# Side-chain variation in a nanobody against a TsaA-like protein

The target was a TsaA-like domain-containing protein, and the sequence used may represent only one of its domains. The modelled binding site lay mainly on β-strands, with a neighbouring helical segment and adjoining loops.

Target sequence: MSSFAVTPIGTVENERTDVQHSDNWGAVRSTIVIDERFGEACLQGLEDFSHVEVLFIFDQLPELDDYREPRPNRGRPDLPPVGIFAGRGPRRPNRIGSTCCAIEFVRGRELTVVGLDAVSGTPVVDLKPVMAEFLPVNVSQPEWVSRLMSEYFKP

Starting nanobody (VHH) sequence: QVQLVESGGGLVQAGGSLRLSCAASGFTSNIKTVAWFRRAPGKEREFVAAIVWDTGRPFYTDSVKGRFTISRDHAKNTVSLQMNSLRPEDTAVYYCAAAEGFGSAESLYKYWGQGTRVTVSA

Here is the predicted structure of the unmutated complex.
């Protein structure tokens, strides 16, 4: 199986520095500062979208030693054990985060978003506008997800 | 039809203050951002400040942060720019503009006022 490298395109700046604070992302304002190598027009057109998908790396948290065993999310005994790919936790293979955020403002290489669940200093590896054609309809999920997520995007 | 009318321009000495007002009419639900731009003699029009219409959240160009304050009054459909600690380099025609998106790029703004002149003397 081959590997390949990705290079960050930018960095998250916000007031969240504690990697152990895992809830209350809903009102977090973040500025994503795009590397100057992409030029001042790199975000042109994004101003017309309401949301952007941010792909980032949880670089400040270690990977797990072993991904084979089902585990409850956040180690909570009230949640069922699930496989690593049935959760969104940061300590996963490649530590990729993926979050759709509301766009607040675009200025040159700076993109201000709301609801990004990344701490300050987090490397961003890609941005994609949210297009309605990519959104699933009639989504369902197990009941335990509602318990897990009850405070996650709460302000 | 969306219309924007600026007022409050004039002559002021350096260090002084001036308040610009922008009266808006005909806004649709698609209007997302109202901004002030300015054009100094011999220069291109540049972004000064913006306010997100629904939230009141302000954004500023670096040279005016801490000196200028943008605000809006939803009930009166007005946007104001309070300009303090004015400098001769703030001399420009100031334009109120509205956009259906969220940003500082001039090309985003579809609706423009005619401008109001601000002169800051040394």

All structures, and all verdicts on binding, were computed rather than measured. Residues are numbered sequentially along each chain, not by an antibody scheme. Each mutant was made from, and compared with, the best design so far, termed the template.

## The strand face and CDR3

The first mutant, Arg57Trp/Phe59Arg, altered CDR2. Binder Arg57 had rested against target Arg29 and Glu104, and binder Phe59 against target Glu104, Phe105 and Thr112. Computed binding went down sharply. No reliable pose emerged, so new contacts could not be assigned. Trading a well-packed ring for a charged side chain may have been costly, but the swaps were not tested separately.

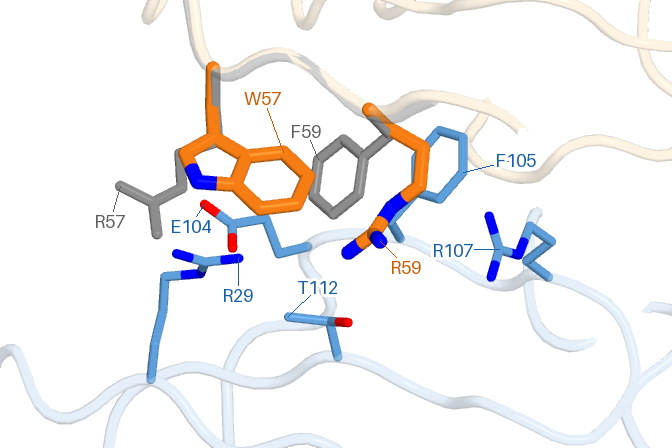
Arg57Trp/Phe59Arg laid onto the template's pose near target Arg29, Glu104, Phe105, Arg107 and Thr112, with old side chains gray, new ones orange and target residues blue. Here and below, any dashes link polar atoms that lie close in one sampled model; the text goes by what most predictions agree on, which may be fewer bonds.

In CDR3, Gly103Trp replaced a glycine that only grazed target Glu47, Phe105 and Val106. The predicted effect was strongly negative, and the complex could not be modelled with confidence. Both neighbours of the glycine formed backbone hydrogen bonds to target Val106, so the loop probably ran too close to the target to admit an indole.

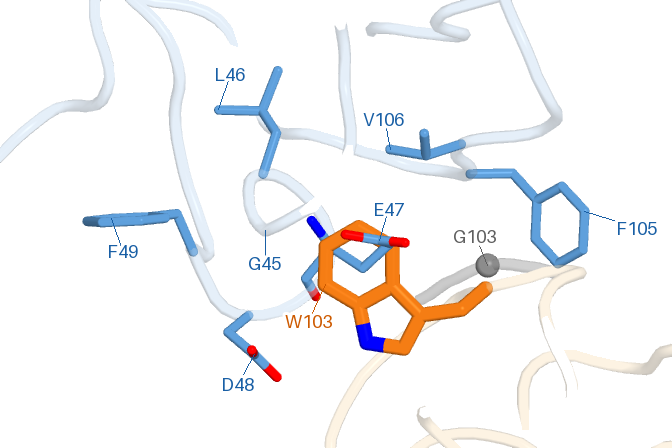
Gly103Trp superimposed on the template's pose, with target residues including Glu47, Phe105 and Val106.

Arg57Asp/Gly103Ile reversed the binder's charge beside target Arg29 and Glu104 and put a branched side chain at the same glycine. This mutant was expected to be a much weaker binder and had no dependable pose. Crowding by isoleucine may have outweighed any relief of repulsion from target Arg29, although the aspartate could also have contributed.

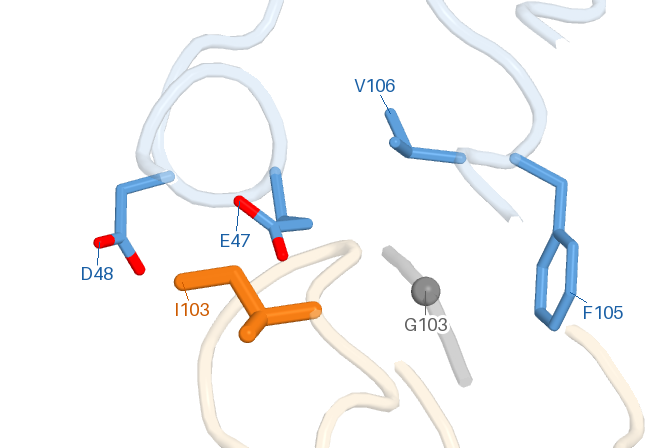
Gly103Ile laid onto the template's pose beside target Glu47, Asp48, Phe105 and Val106.

Phe59Trp/Phe102Arg changed two binder rings. Phe59 had covered target Glu104, Phe105 and Thr112, while Phe102 had leaned on target Glu104 and made main-chain hydrogen bonds with target Glu47 and Val106. The pair was predicted to weaken binding severely. Without a credible pose, excess bulk at 59 could not be distinguished from a poor fit of arginine at 102.

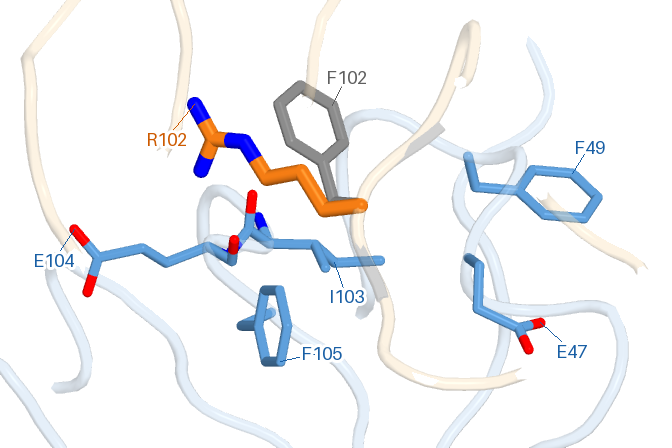
Phe102Arg overlaid on the template's pose near target Glu47, Phe49, Ile103, Glu104 and Phe105.

Leu108Trp enlarged a CDR3 residue that lay against target Glu47. Computed binding fell steeply, and the nanobody's placement became uncertain. A large aromatic group was perhaps a poor partner for this acidic helical segment.

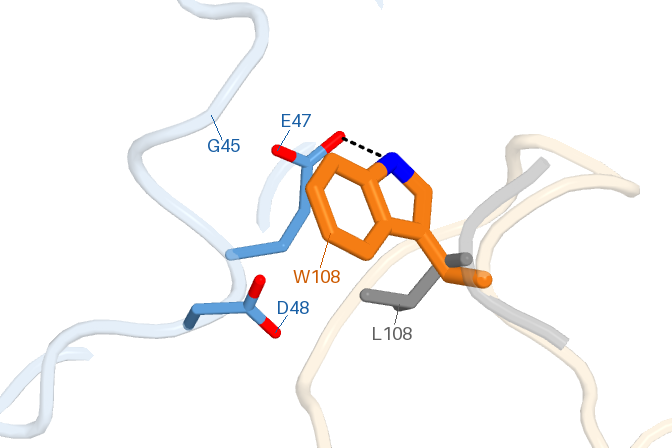
Leu108Trp beside target Gly45, Glu47 and Asp48.

Gly103Ser added a small polar side chain where the binder skimmed target Glu47, Phe105 and Val106. It was predicted to be very harmful and gave no trustworthy pose. That even serine was disfavoured suggested a need for either glycine's minimal size or its backbone freedom.

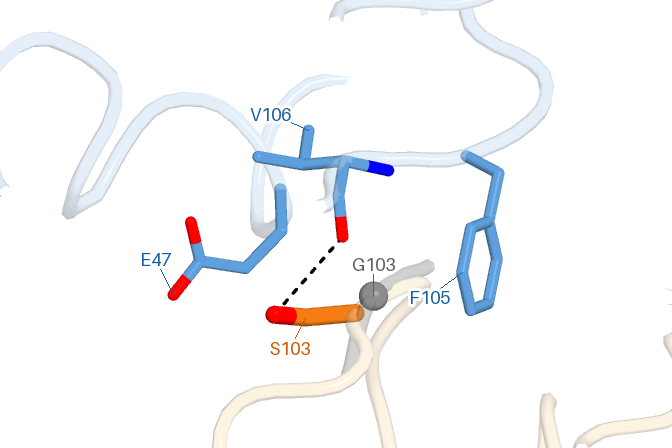
Gly103Ser with target Glu47, Phe105 and Val106.

Trp53Asp/Gly103Ser combined that serine with a swap at binder Trp53, which had no consistent contact with the target. The predicted effect was again strongly negative, with the pose unresolved. Since serine alone had produced such a loss, little could be inferred about position 53.

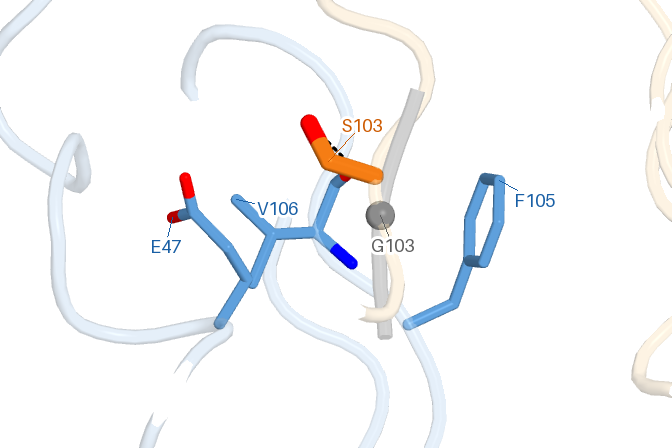
The Gly103Ser swap of the double mutant, near target Glu47, Phe105 and Val106.

Phe102Lys exchanged the binder ring lying on target Glu104 for a flexible, positively charged chain. It was predicted to strengthen binding and became the template. Lysine retained both that packing and the backbone hydrogen bonds to target Glu47 and Val106. Its charge plausibly suited the nearby glutamates, although no salt bridge was seen. The earlier arginine was also cationic, but differed in shape and had been accompanied by Phe59Trp.

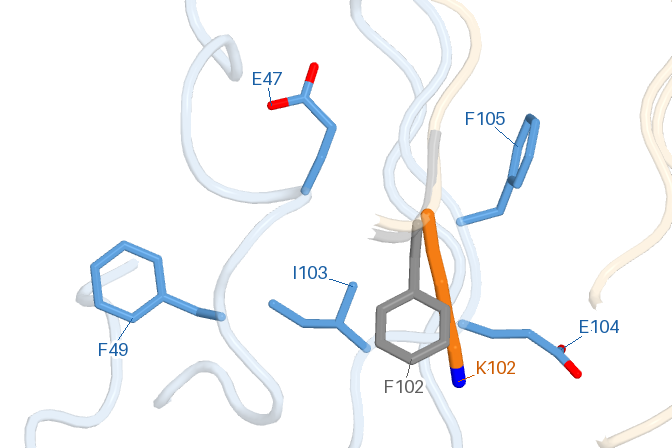
Phe102Lys among target Glu47, Phe49, Ile103, Glu104 and Phe105.

Gly103Ser was then made on the Lys102 template, where the glycine still only brushed target Glu47, Phe105 and Val106. Computed binding went down. This time a pose was obtained, with the serine against target Glu47 and binder Phe47 reaching target Arg107. The added contacts did not explain the loss, which may have reflected strain in the loop.

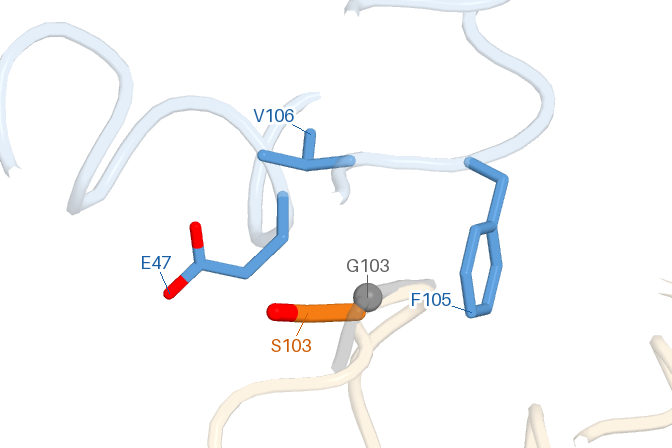
Gly103Ser shown against target Glu47, Phe105 and Val106.

Phe59Asp/Lys102Tyr placed an acid where the binder's ring covered target Glu104, Phe105 and Thr112, and an aromatic group where its lysine met target Glu104. A far weaker binder was expected, and no convincing complex was found. Lost ring packing, repulsion from target Glu104 and removal of the lysine's charge were all possible causes.

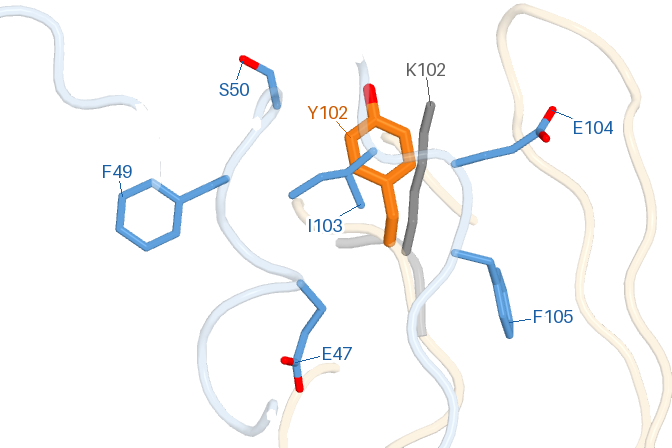
Lys102Tyr with target residues including Glu47, Phe49, Ile103 and Glu104.

## CDR3 and the acidic helical segment

Leu108Trp was also made on the Lys102 template, again replacing the leucine that touched target Glu47. The predicted effect was negative. Tryptophan spread across target Gln44, Gly45, Glu47 and Asp48 and hydrogen-bonded to Glu47. These broader contacts did not account for the result, but tryptophan had now been disfavoured on both templates.

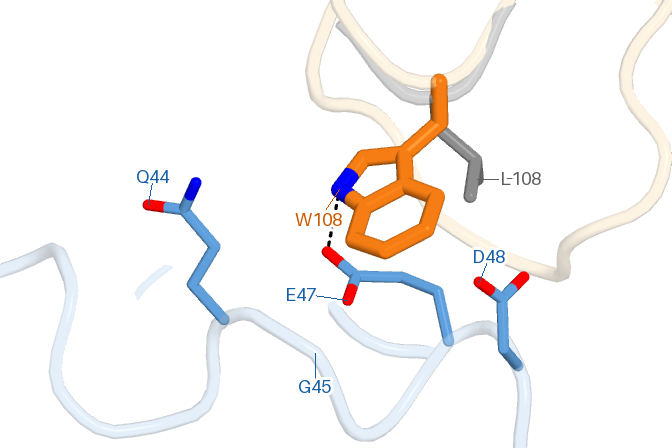
Leu108Trp alongside target Gln44, Gly45, Glu47 and Asp48.

Gly101Ser/Leu108Lys changed that leucine together with binder Gly101, which scarcely reached target Glu47 and Asp48. Computed binding went up, and both swaps were carried forward. Each new side chain lay against both acids, Lys108 formed a salt bridge with target Asp48, and binder Phe47 gained contact with target Arg107. Charge pairing and closer packing probably helped, though their shares could not be separated.

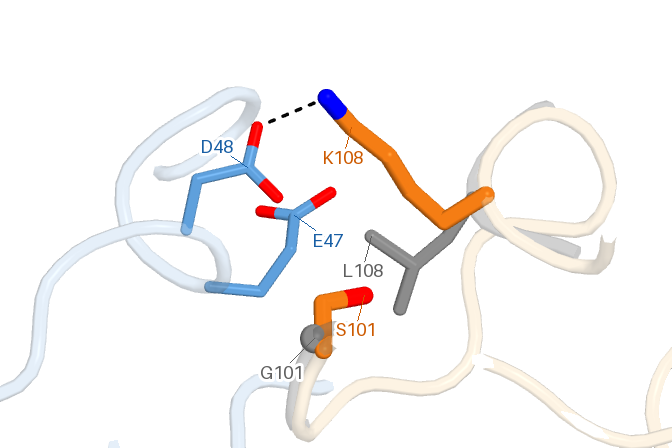
Gly101Ser/Leu108Lys facing target Glu47 and Asp48.

Ser101Thr/Ser104Ile introduced two β-branched residues into CDR3. Binder Ser101 had touched target Glu47 and Asp48, while binder Ser104 had lain on target Phe105 and Arg107 and paired its backbone with target Val106. The swaps were predicted to weaken binding greatly. Both positions kept their contacts, but binder Lys102 lost its backbone hydrogen bond to target Glu47 and met target Phe105, while binder Phe47 left target Arg107. The extra bulk may have displaced the loop.

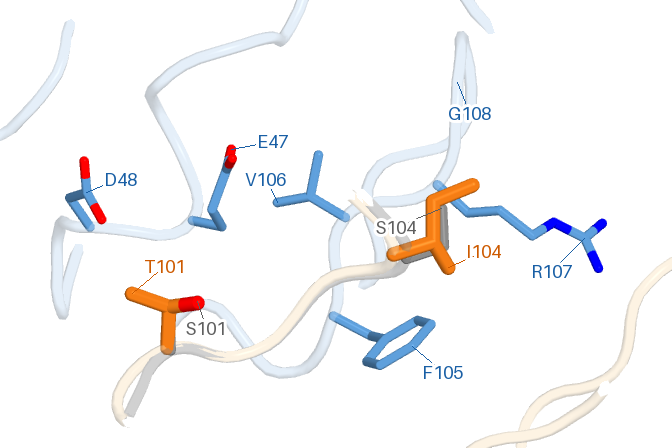
Ser101Thr/Ser104Ile with target residues including Glu47, Asp48, Phe105, Val106 and Arg107.

## The surroundings of target Glu104 and Phe105

Thr33Val/Val52Leu altered two marginal contacts, those of CDR1 Thr33 with target Phe105 and of CDR2 Val52 with target Glu104 and Phe105. The pair was predicted to be harmless but brought no clear gain, so the template was kept. Val33 remained peripheral, and Leu52 settled against target Glu104 as binder Arg57 lost that contact, perhaps an even exchange.

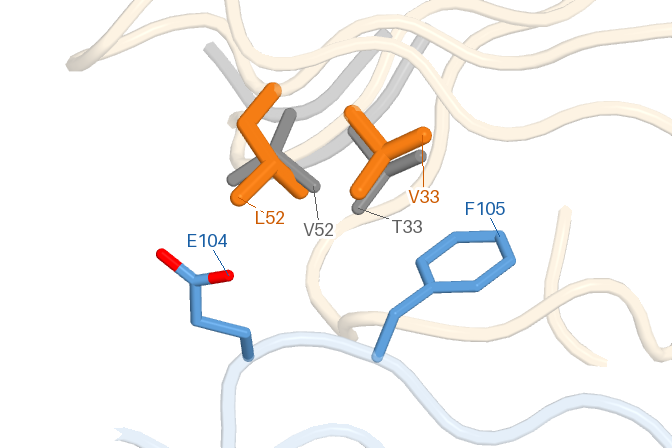
Thr33Val/Val52Leu near target Glu104 and Phe105.

Val52Arg/Arg57Gln replaced the same valine and the binder arginine that lay against target Glu104 and the like-charged Arg29. The predicted effect was positive, and this mutant became the template. Arg52 hydrogen-bonded to the backbone of target Glu104, while Gln57 kept the old packing and hydrogen-bonded to target Arg29. Binder Lys102 gave up its packing against target Glu104 and gained hydrogen bonds to the backbone of target Phe49 and Ile103. Together, the swaps appeared to replace a repulsion with a polar network.

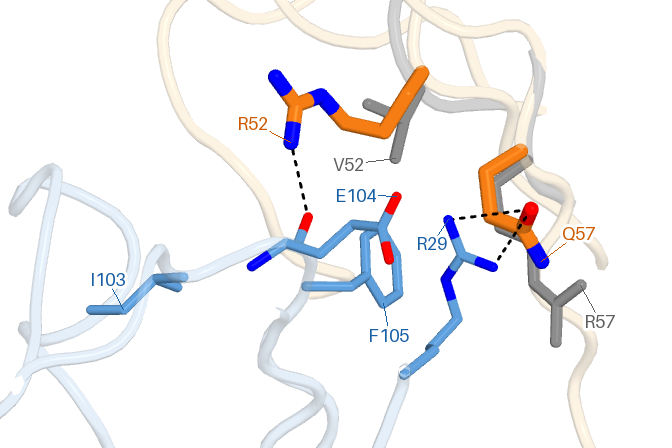
Val52Arg/Arg57Gln with target Arg29, Ile103, Glu104 and Phe105.

Thr33Lys/Lys108Arg changed the binder threonine at the fringe of target Phe105 and the lysine that touched target Glu47 and bridged to Asp48. Computed binding dropped sharply, and no pose could be trusted. As position 108 stayed positive, the cause may have been arginine's shape or a long, charged residue at 33 near the target's ring.

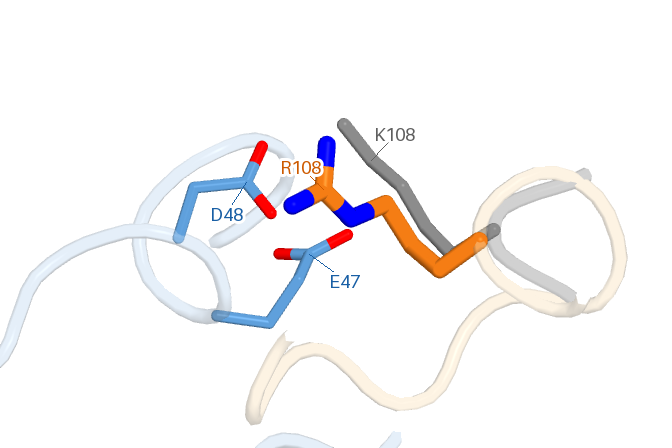
Lys108Arg laid onto the template's pose beside target Glu47 and Asp48.

Phe59Tyr/Ser104Asp added a hydroxyl to the binder ring over target Glu104, Phe105 and Thr112, and replaced the serine lying on target Phe105 and Arg107. The mutant was expected to be a weaker binder. Asp104 kept the serine's contacts but formed no salt bridge with target Arg107. Binder Tyr59 and Gln57 both lacked the former packing against target Glu104, and binder Phe47 parted from target Arg107, suggesting a looser interface.

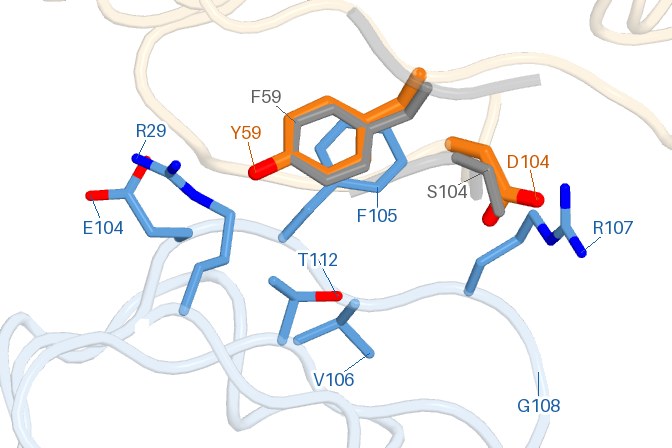
Phe59Tyr/Ser104Asp with target residues including Glu104, Phe105, Arg107 and Thr112.

## The interface as a whole

The best design carried Val52Arg/Arg57Gln/Gly101Ser/Phe102Lys/Leu108Lys. It was predicted to bind far more strongly than the starting nanobody, and its interface was modelled with confidence.

Final sequence: QVQLVESGGGLVQAGGSLRLSCAASGFTSNIKTVAWFRRAPGKEREFVAAIRWDTGQPFYTDSVKGRFTISRDHAKNTVSLQMNSLRPEDTAVYYCAAAESKGSAESKYKYWGQGTRVTVSA

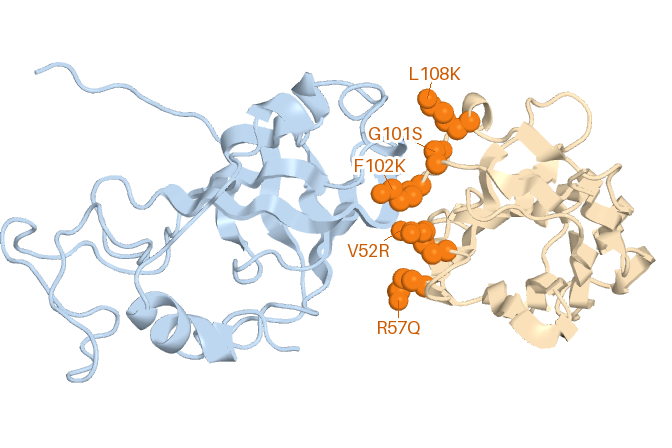
The final complex, with the target pale blue, the binder pale orange and side chains that differ from the start as orange spheres.

The predictions favoured a CDR3 whose backbone paired closely with target Glu47 and Val106. On the binder, this meant lysine at 102 and glycine at 103, both supported by single swaps. Paired swaps further pointed to small serines at 101 and 104 and to lysine at 108, opposite target Asp48. On the strand face, the preferred design surrounded target Phe105 with binder Phe47, Ala50 and Phe59, and held target Arg107 through binder Asp62 and the backbone of Tyr60. Arginine at 52 and glutamine at 57 together supplied hydrogen bonds to the backbone of target Glu104 and to target Arg29.

The predictions disfavoured every side chain tried at binder position 103, as well as tryptophan at 108, even where these added contacts. Replacing Phe59, enlarging the serines at 101 and 104, and combining Lys33 with Arg108 also appeared best avoided, although that evidence came only from double mutants.